# Designing a minibinder for ribosomal protein uS5

The target is small ribosomal subunit protein uS5 from Chloroflexota.

Target sequence: MAASRPWPRRLVRGASSSEAQGGIVARRRQSSRGGSSGRDDLDERVVDINRVVTVVKGGRRFGFRVVVVVGDNHGRVGAGVGKARGVPAAIRKAAERARRNIESVVLSGTTIPHEVEGRCGGARVMLKPAAPGAGVIAGGGARAVLEAAGVRDVLTKSLGSANVLNLVRATMDGLRQMRRVADVAKERGVPEVDVMPFWSRGR

Starting binder, 82 residues: DDDEEERREFRRTFRNFMRQLREAIPEYKESGGDEESKEELLKNMAIMFAFLFEQAEENGNSKRLKKKLKRKARKFLALVNS

Backbone model:
């Protein structure tokens, strides 16, 4: 085992010299999908690793369940779960599923357009827009989703279950609900300024 | 408030991973301890510790947490090799 140096931080965001080597765990580039969304620069982030046991005839079968989030940091994000005997294979499976689950989400600059509550199982996550410079105020699972989606400023509050997978899914649910400010203003019959966050008003 | 949540999350993950490793190493040895199984266990350990190191860096208390992680990694590696 060669653990003489910290692992690269490309998993979350770039900042160190080890970025040039790429990550062992999470960073993988794939050029197999073109399309109009043609972003082959997807970041992959491992969010959770759990050893799992299945009771079968003759004993116990062990494996790992891994949660991965992928995103282009520009409004496309997906999450996936993989199970395998070893962690590397579980990560690969989770990443493949996350790529298939990529969704486009609506952002407002560096933040989200409006408040929402995302839900999955017992997990509930309140997502609130934040002013530039506030940062991503979130626990690890929600943070990974929001950062991969390209959100740089957001306030969150986890309500209910702290299950990491459900938290990731609840955050995805919240992002899926996002509407453009113009669309919300039109639906409500009010000027866009009444929907906008206070820091973006009056320029 | 959010700092406390991040610390709580790290400690939960840390304890969960330590429990997982304490279970996995004896099973590896009881199954015969062959070289292929050893290599797989070490790869899993490396990834799990890398995950914890990254989480520790994202927390404000990273220096003490990383020192603890290094000590635990050496302890588990020694256990695998014993």
């Amino acid at each position: 085992m060669a653990a003489s140096r910290p692992w690269p931080r490309r998993l979350v965001r770039g900042a160190s010299s080890s970025e040039a080597q790429g990550g062992i765990v999470a960073r993988r580039r794939q050029s197999s999908r073109g399309g109009s969304s043609g972003r082959d620069d997807l970041d992959e982030r491992v969010v959770d690793i759990n050893r799992v046991v299945t009771v079968v005839k003759g004993g116990r079968r062990f494996g790992f369940r891994v949660v991965v989030v992928v995103g282009d940091n520009h409004g496309r994000v997906g999450a996936g779960v993989g199970k395998a005997r070893g962690v590397p294979a579980a990560i690969r499976k989770a990443a493949e599923r996350a790529r298939r689950n990529i969704e486009s989400v609506v952002l407002s600059g560096t933040t989200i357009p409006h408040e929402v509550e995302g839900r999955c199982g017992g997990a509930r996550v309140m997502l609130k827009p934040a002013a530039p410079g506030a940062g991503v105020i979130a626990g690890g699972g929600a943070r990974a989703v929001l950062e991969a989606a390209g959100v740089r400023d957001v306030l969150t509050k986890s309500l209910g279950s702290a299950n990491v997978l459900n938290l990731v899914r609840a955050t995805m649910d919240g992002l899926r609900q996002m509407r453009r400010v113009a669309d919300v203003a039109k639906e409500r019959g009010v000027p866009e300024v009444d929907v906008m966050p206070f820091w973006s008003r009056g320029r | 408030d959010d700092d406390e949540e991040e610390r709580r999350e790290f400690r939960r993950t840390f304890r969960n991973f330590m429990r997982q490793l304490r279970e996995a190493i004896p099973e590896y040895k009881e199954s015969g301890g062959d070289e292929e199984s050893k290599e797989e266990l070490l790869k899993n350990m490396a990834i799990m510790f890398a995950f914890l190191f990254e989480q520790a860096e994202e927390n404000g208390n990273s220096k003490r947490l990383k020192k603890k992680l290094k000590r635990k990694a050496r302890k588990f590696l020694a256990l695998v090799n014993s």

Every structure and outcome here is a computer prediction, with no lab measurement behind it.

## The first helix and the target's strands

Q: With E9D, Q20F and I47V, is the binder predicted to hold the target as well as before?

A: No, it holds on less well, and the starting binder remains the working design. In that design, E9 hydrogen-bonds to the backbone of target G140, Q20 lies against target N50 and R51 and bonds to the R51 backbone, and I47 covers target V87 and P88. The variant cannot be placed reliably, so its contacts are unknown and no single mutation can be blamed.

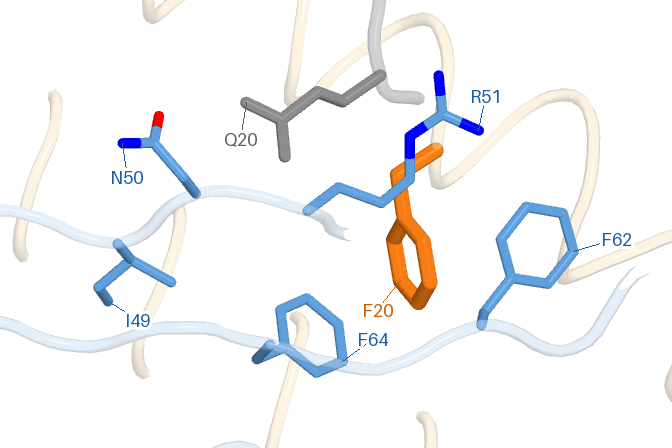
Q20F beside target N50, R51 and F64, with the old side chain gray, the new one orange and target residues blue. Each close-up shows one of several predicted models, with close polar atoms joined by dashes; the text counts only contacts that most of the models share.

Q: Which way does predicted binding move with E9D, F17L, E23K and E27S?

A: Downward. Binder E23 and E27 both form salt bridges with target R51, while F17 rests on target I49. No dependable complex emerges, but swapping those acids for a lysine and a serine plausibly makes the binder less welcoming to the positive arginine.

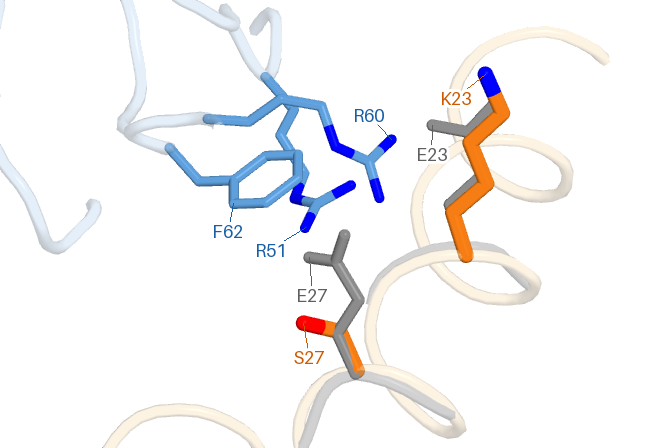
E27S and E23K near target R51, R60 and F62, overlaid on the working design's pose.

Q: Do Q20I, E27D and E54R improve the modelled fit?

A: No, predicted binding is about the same, and the mutations are not kept. Binder I20 still touches target N50 and R51 but cannot make glutamine's hydrogen bond. D27 preserves the salt bridge to target R51, while E23 loses its own as the binder repositions. On the second helix, E54 only grazed target P8, whereas R54 meets target V25 and approaches the like-charged R45. Gains and losses may cancel.

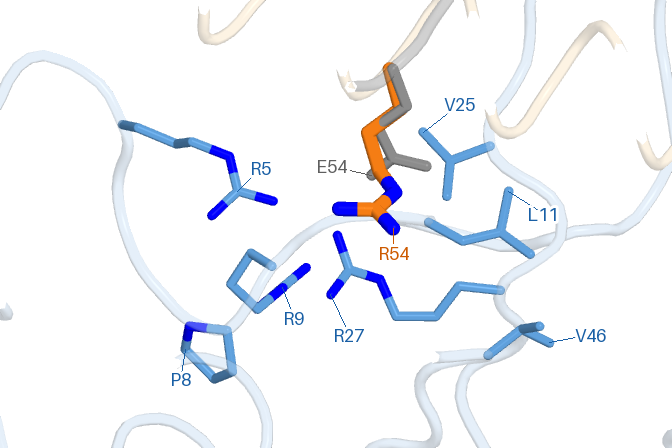
E54R among target P8, L11, V25 and V46.

Q: Do D2M, E27Q, M45L and F49V leave predicted affinity intact?

A: No, it drops, and the variant's placement is uncertain. Binder D2 had touched target I137, while M45 and F49 had no regular partner on the target. Glutamine at 27 keeps roughly glutamate's shape but lacks the charge that paired with target R51, which is one possible cost.

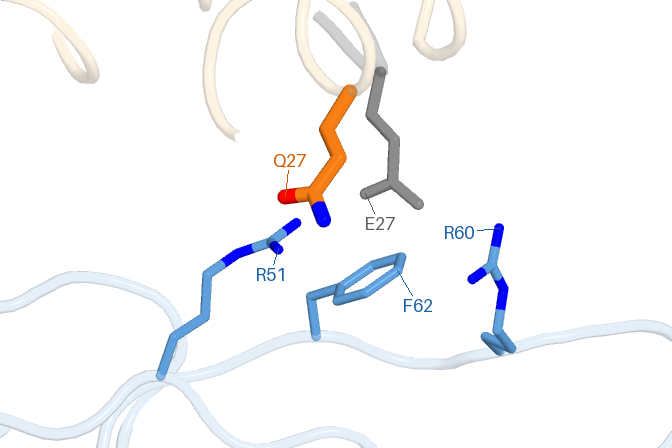
E27Q near target R51 and F62, superimposed on the working design's pose.

## The second helix and the hydrophobic surface

Q: Is a variant with R12H, Q20N, F51V and E54D expected to hold on as well as before?

A: No, it holds less well. Binder R12 and E54 are marginal to the interface, but F51 lies across target V46 and V47. Valine offers much less hydrophobic surface there, and asparagine at 20 has less reach than glutamine. Either could matter, though the model gives no trustworthy arrangement to check.

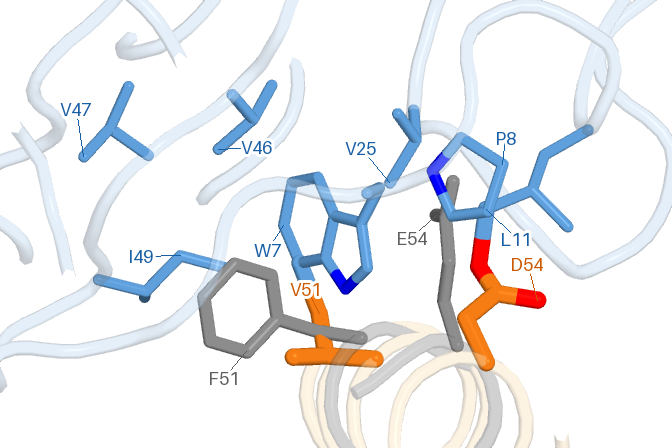
E54D and F51V with target P8, V46, V47 and I49.

Q: Where do A46F, A50L and F51Y take predicted binding?

A: Downward, with no clear docking position. Binder A46 had no consistent target contact, and A50 only brushed target V25. Larger side chains may crowd this face of the helix, and tyrosine adds a polar hydroxyl to the ring that met target V46 and V47.

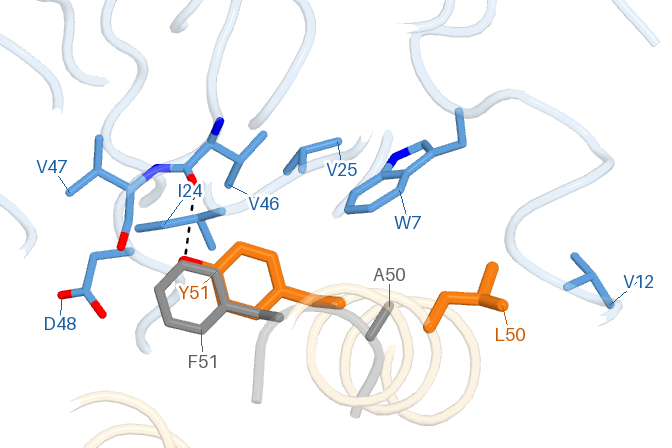
F51Y and A50L near target V25, V46 and V47.

Q: Do D1K, Q20Y, S37D and F51K make the modelled surfaces more complementary?

A: No, predicted binding worsens. Binder D1 and S37 had little or no contact with the target. Lysine at 51 brings a charge to a site lined by target valines, and tyrosine at 20 replaces glutamine with a bulky ring beside target N50 and R51. Both are suspects, but the complex is too uncertain to inspect.

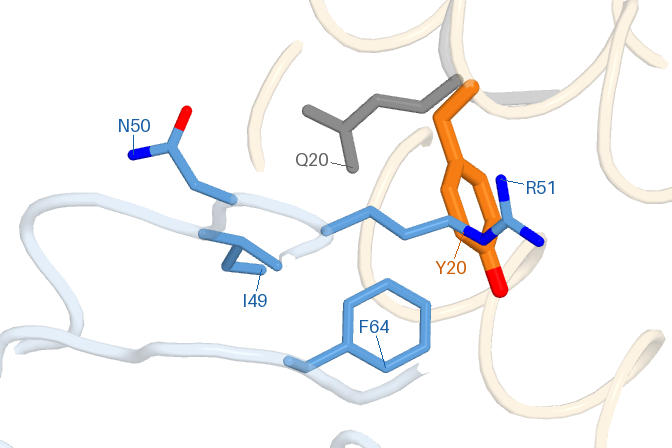
Q20Y beside target N50, R51 and F64, laid over the working design's pose.

Q: Does predicted affinity survive F17Y, E40R, M45Q and E54S?

A: No, it falls, again without a credible placement. Binder E40 formed a salt bridge with target R85, so arginine could turn attraction into repulsion. F17Y also alters the ring against target I49, while M45 and E54 made little or no contact.

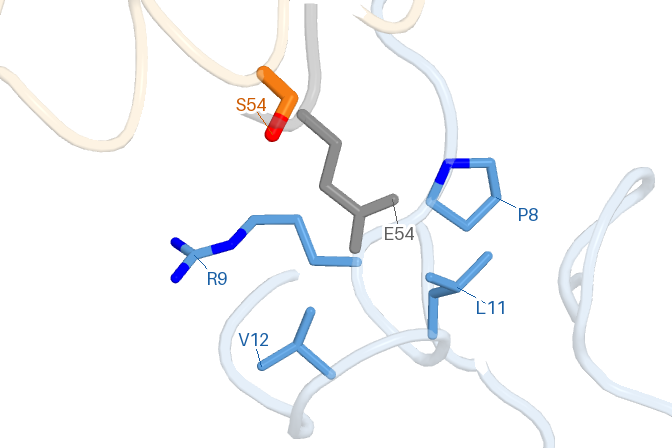
E54S near target P8 and L11, overlaid on the working design's pose.

## Around target I49, F64 and V87

Q: With Q20I, A24L and N44D, does the modelled binder hold on as well as before?

A: Yes, and far better, so this becomes the working design. Binder I20 gives up glutamine's hydrogen bond and now lies against target R51 and F64. Position 24 moves from skimming target R51 to skimming F64. D44 keeps asparagine's contacts with target F64 and V87, including the hydrogen bond to the V87 backbone. As the binder resettles, D2 leaves target I137 and M48 leaves target I49.

More hydrophobic surface near target F64 may help, as may an acid in this arginine-rich region. Q20I appeared earlier without a net gain, so the credit belongs to the combination.

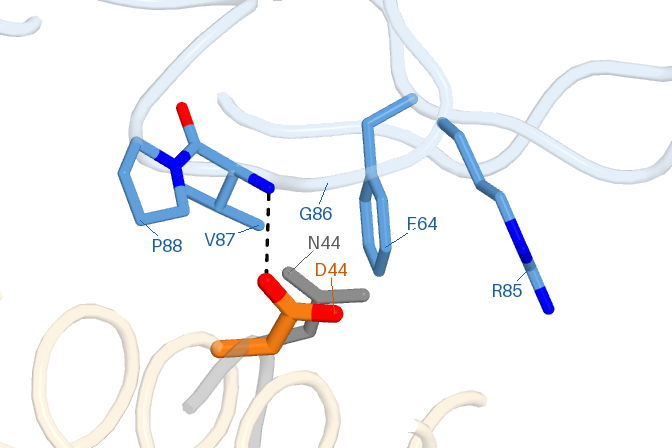
N44D beside target F64, R85, V87 and P88.

Q: In which direction do F17Q and E58S move predicted binding?

A: Upward, and both join the working design. Binder F17 rested on target I49, whereas Q17 hydrogen-bonds to that residue's backbone. An amide can satisfy a strand's backbone in a way a phenyl ring cannot. S58 gives up glutamate's faint contact with target R10, and a change in seating brings I20 back against target N50. The new bond is an appealing explanation, though it is not tested alone.

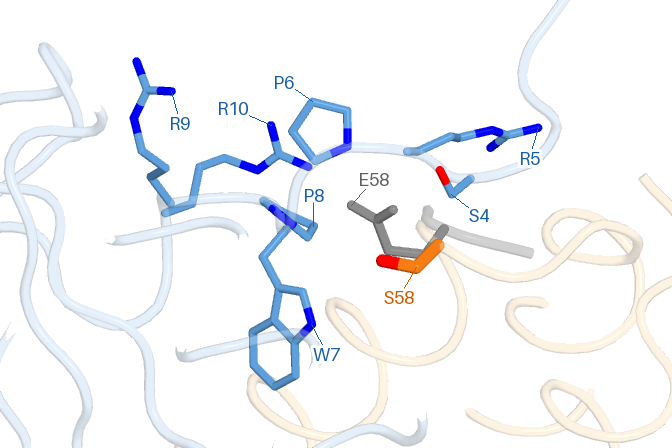
E58S near target P8, R9 and R10.

## Target R51 and its surroundings

Q: Do D1I, E27Y and F51S improve the predicted fit?

A: No, modelled binding worsens sharply, and no reliable complex forms. Binder D1 is away from the interface, but E27 pairs with target R51, and F51 now spans target V46, V47 and I49. Losing both a salt bridge and a broad hydrophobic contact could account for the fall.

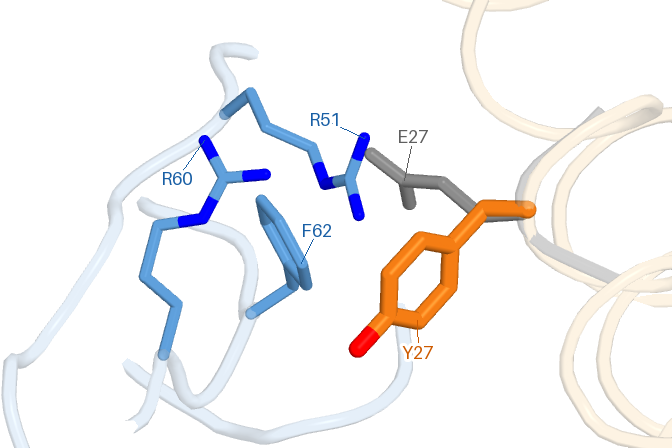
E27Y near target R51 and F62, superimposed on the working design's pose.

Q: Do E23D and Q55T preserve predicted affinity?

A: No, it drops. The binder shifts, D23 no longer makes the salt bridge to target R51, and T55 loses glutamine's light touch on target V46. Aspartate has the same charge but may be too short here. That bridge disappeared at no net cost in the Q20I, E27D and E54R variant, so its value may depend on the surroundings.

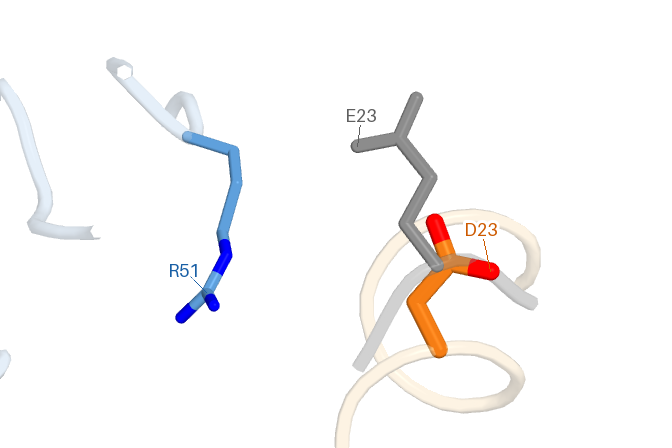
E23D beside target R51.

Q: With E5M and I20K, is the binder expected to hold on as well as before?

A: No, it holds far less well and finds no convincing position. Binder E5 has no lasting target contact, while I20 sits against target N50 and R51. A positive lysine beside that arginine is the likelier culprit.

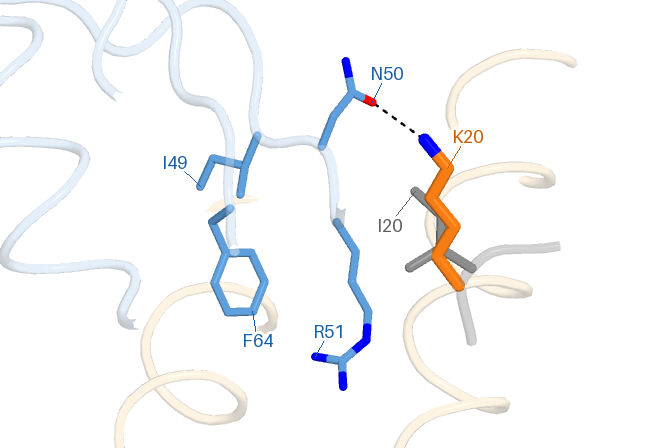
I20K with target I49, N50, R51 and F64.

## The second helix and the edges of the interface

Q: Which way do E54S and N81L send predicted binding?

A: Nowhere; it stays about flat, and the working design is unchanged. Binder E54 now leans on target L11, while S54 only grazes target I24 in an altered pose. Position 81, on the third helix, stays off the target with either residue. Both positions appear tolerant.

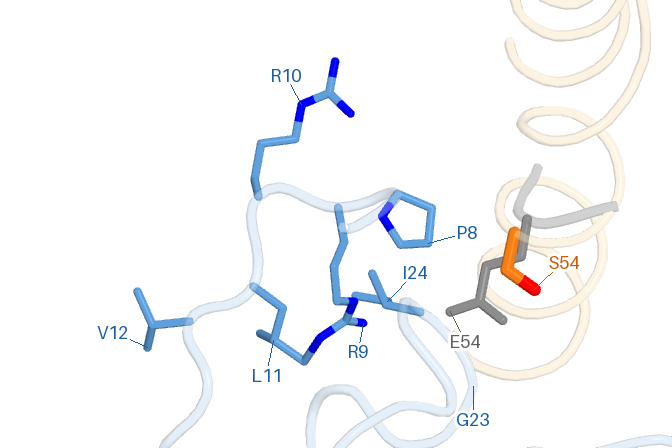
E54S near target L11 and I24.

Q: Do E9P, L24G and F51Y improve modelled complementarity?

A: No, predicted binding is much worse, with no dependable pose. In the working design, E9 touches target G139 and bonds to the G140 backbone, L24 has settled against target R51 and F64, and F51 covers target V46, V47 and I49. Proline and glycine remove the first helix's contacting side chains and tend to destabilize helices, so the tyrosine cannot be singled out.

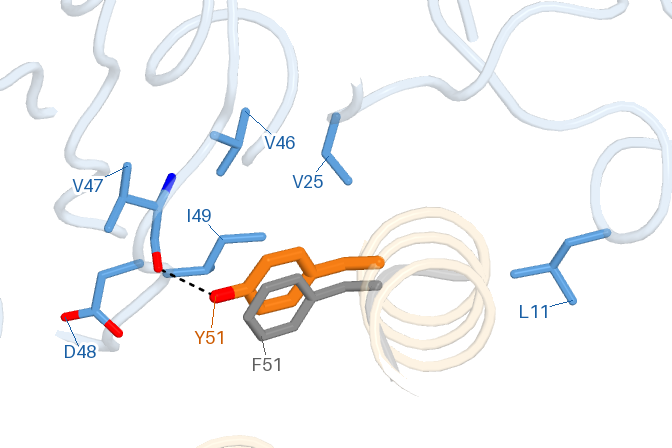
F51Y against target V46, V47 and I49.

Q: Do D2F, K43E, I47A and A73R leave predicted affinity intact?

A: It actually increases, and all four are carried forward. Binder A47 keeps isoleucine's contacts with target V87 and P88 despite its smaller size. E43 lightly touches target P88, which K43 did not, and M48 gains contact with target V87 as the binder adjusts. Positions 2 and 73 stay clear of the target. Alanine may let the helix sit closer, but I47V was part of a weaker variant, so size alone is not an established explanation.

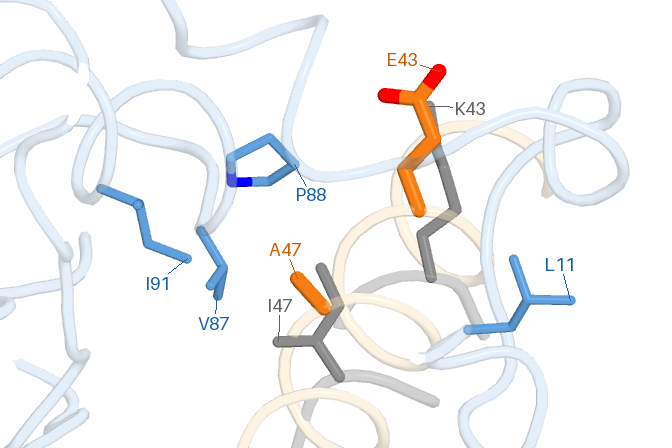
I47A and K43E near target V87, P88 and I91.

## The final design

That variant is the best overall. It has a confidently modelled interface and is predicted to bind far better than the starting binder, carrying D2F, F17Q, Q20I, A24L, K43E, N44D, I47A, E58S and A73R.

Final sequence: DFDEEERREFRRTFRNQMRILRELIPEYKESGGDEESKEELLEDMAAMFAFLFEQAESNGNSKRLKKKLKRKRRKFLALVNS

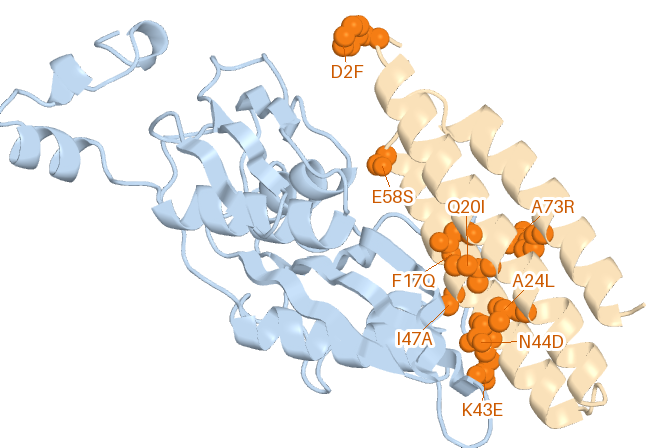
The whole final complex, with the target pale blue, the binder pale orange and side chains that differ from the start as orange spheres.

## What this target wants from a binder

On the binder's first helix, the predictions favor acids and hydrogen bonders around a hydrophobic center. E6 pairs with target R143, E9 bonds to the target G140 backbone, and E23 and E27 pair with target R51. The amides N16 and Q17 bond to target N50 and the I49 backbone, respectively. Aliphatic I20 and L24 together cover target N50, R51 and F64.

On the second helix, they favor D44 against target F64 and V87, a small A47 against target V87 and P88, and M48 between target I49 and V87. Phenylalanine at 51 spans target V46, V47 and I49, and every variant that replaces it is predicted to bind less well.

The predictions discourage positive charge facing target R51 or R85, losing the acid at binder position 27, shortening E9 or E23, aromatic rings at 20, and proline or glycine in the first helix. Because every variant combines mutations, these are inferred preferences, and whether any of these designs really binds is unknown.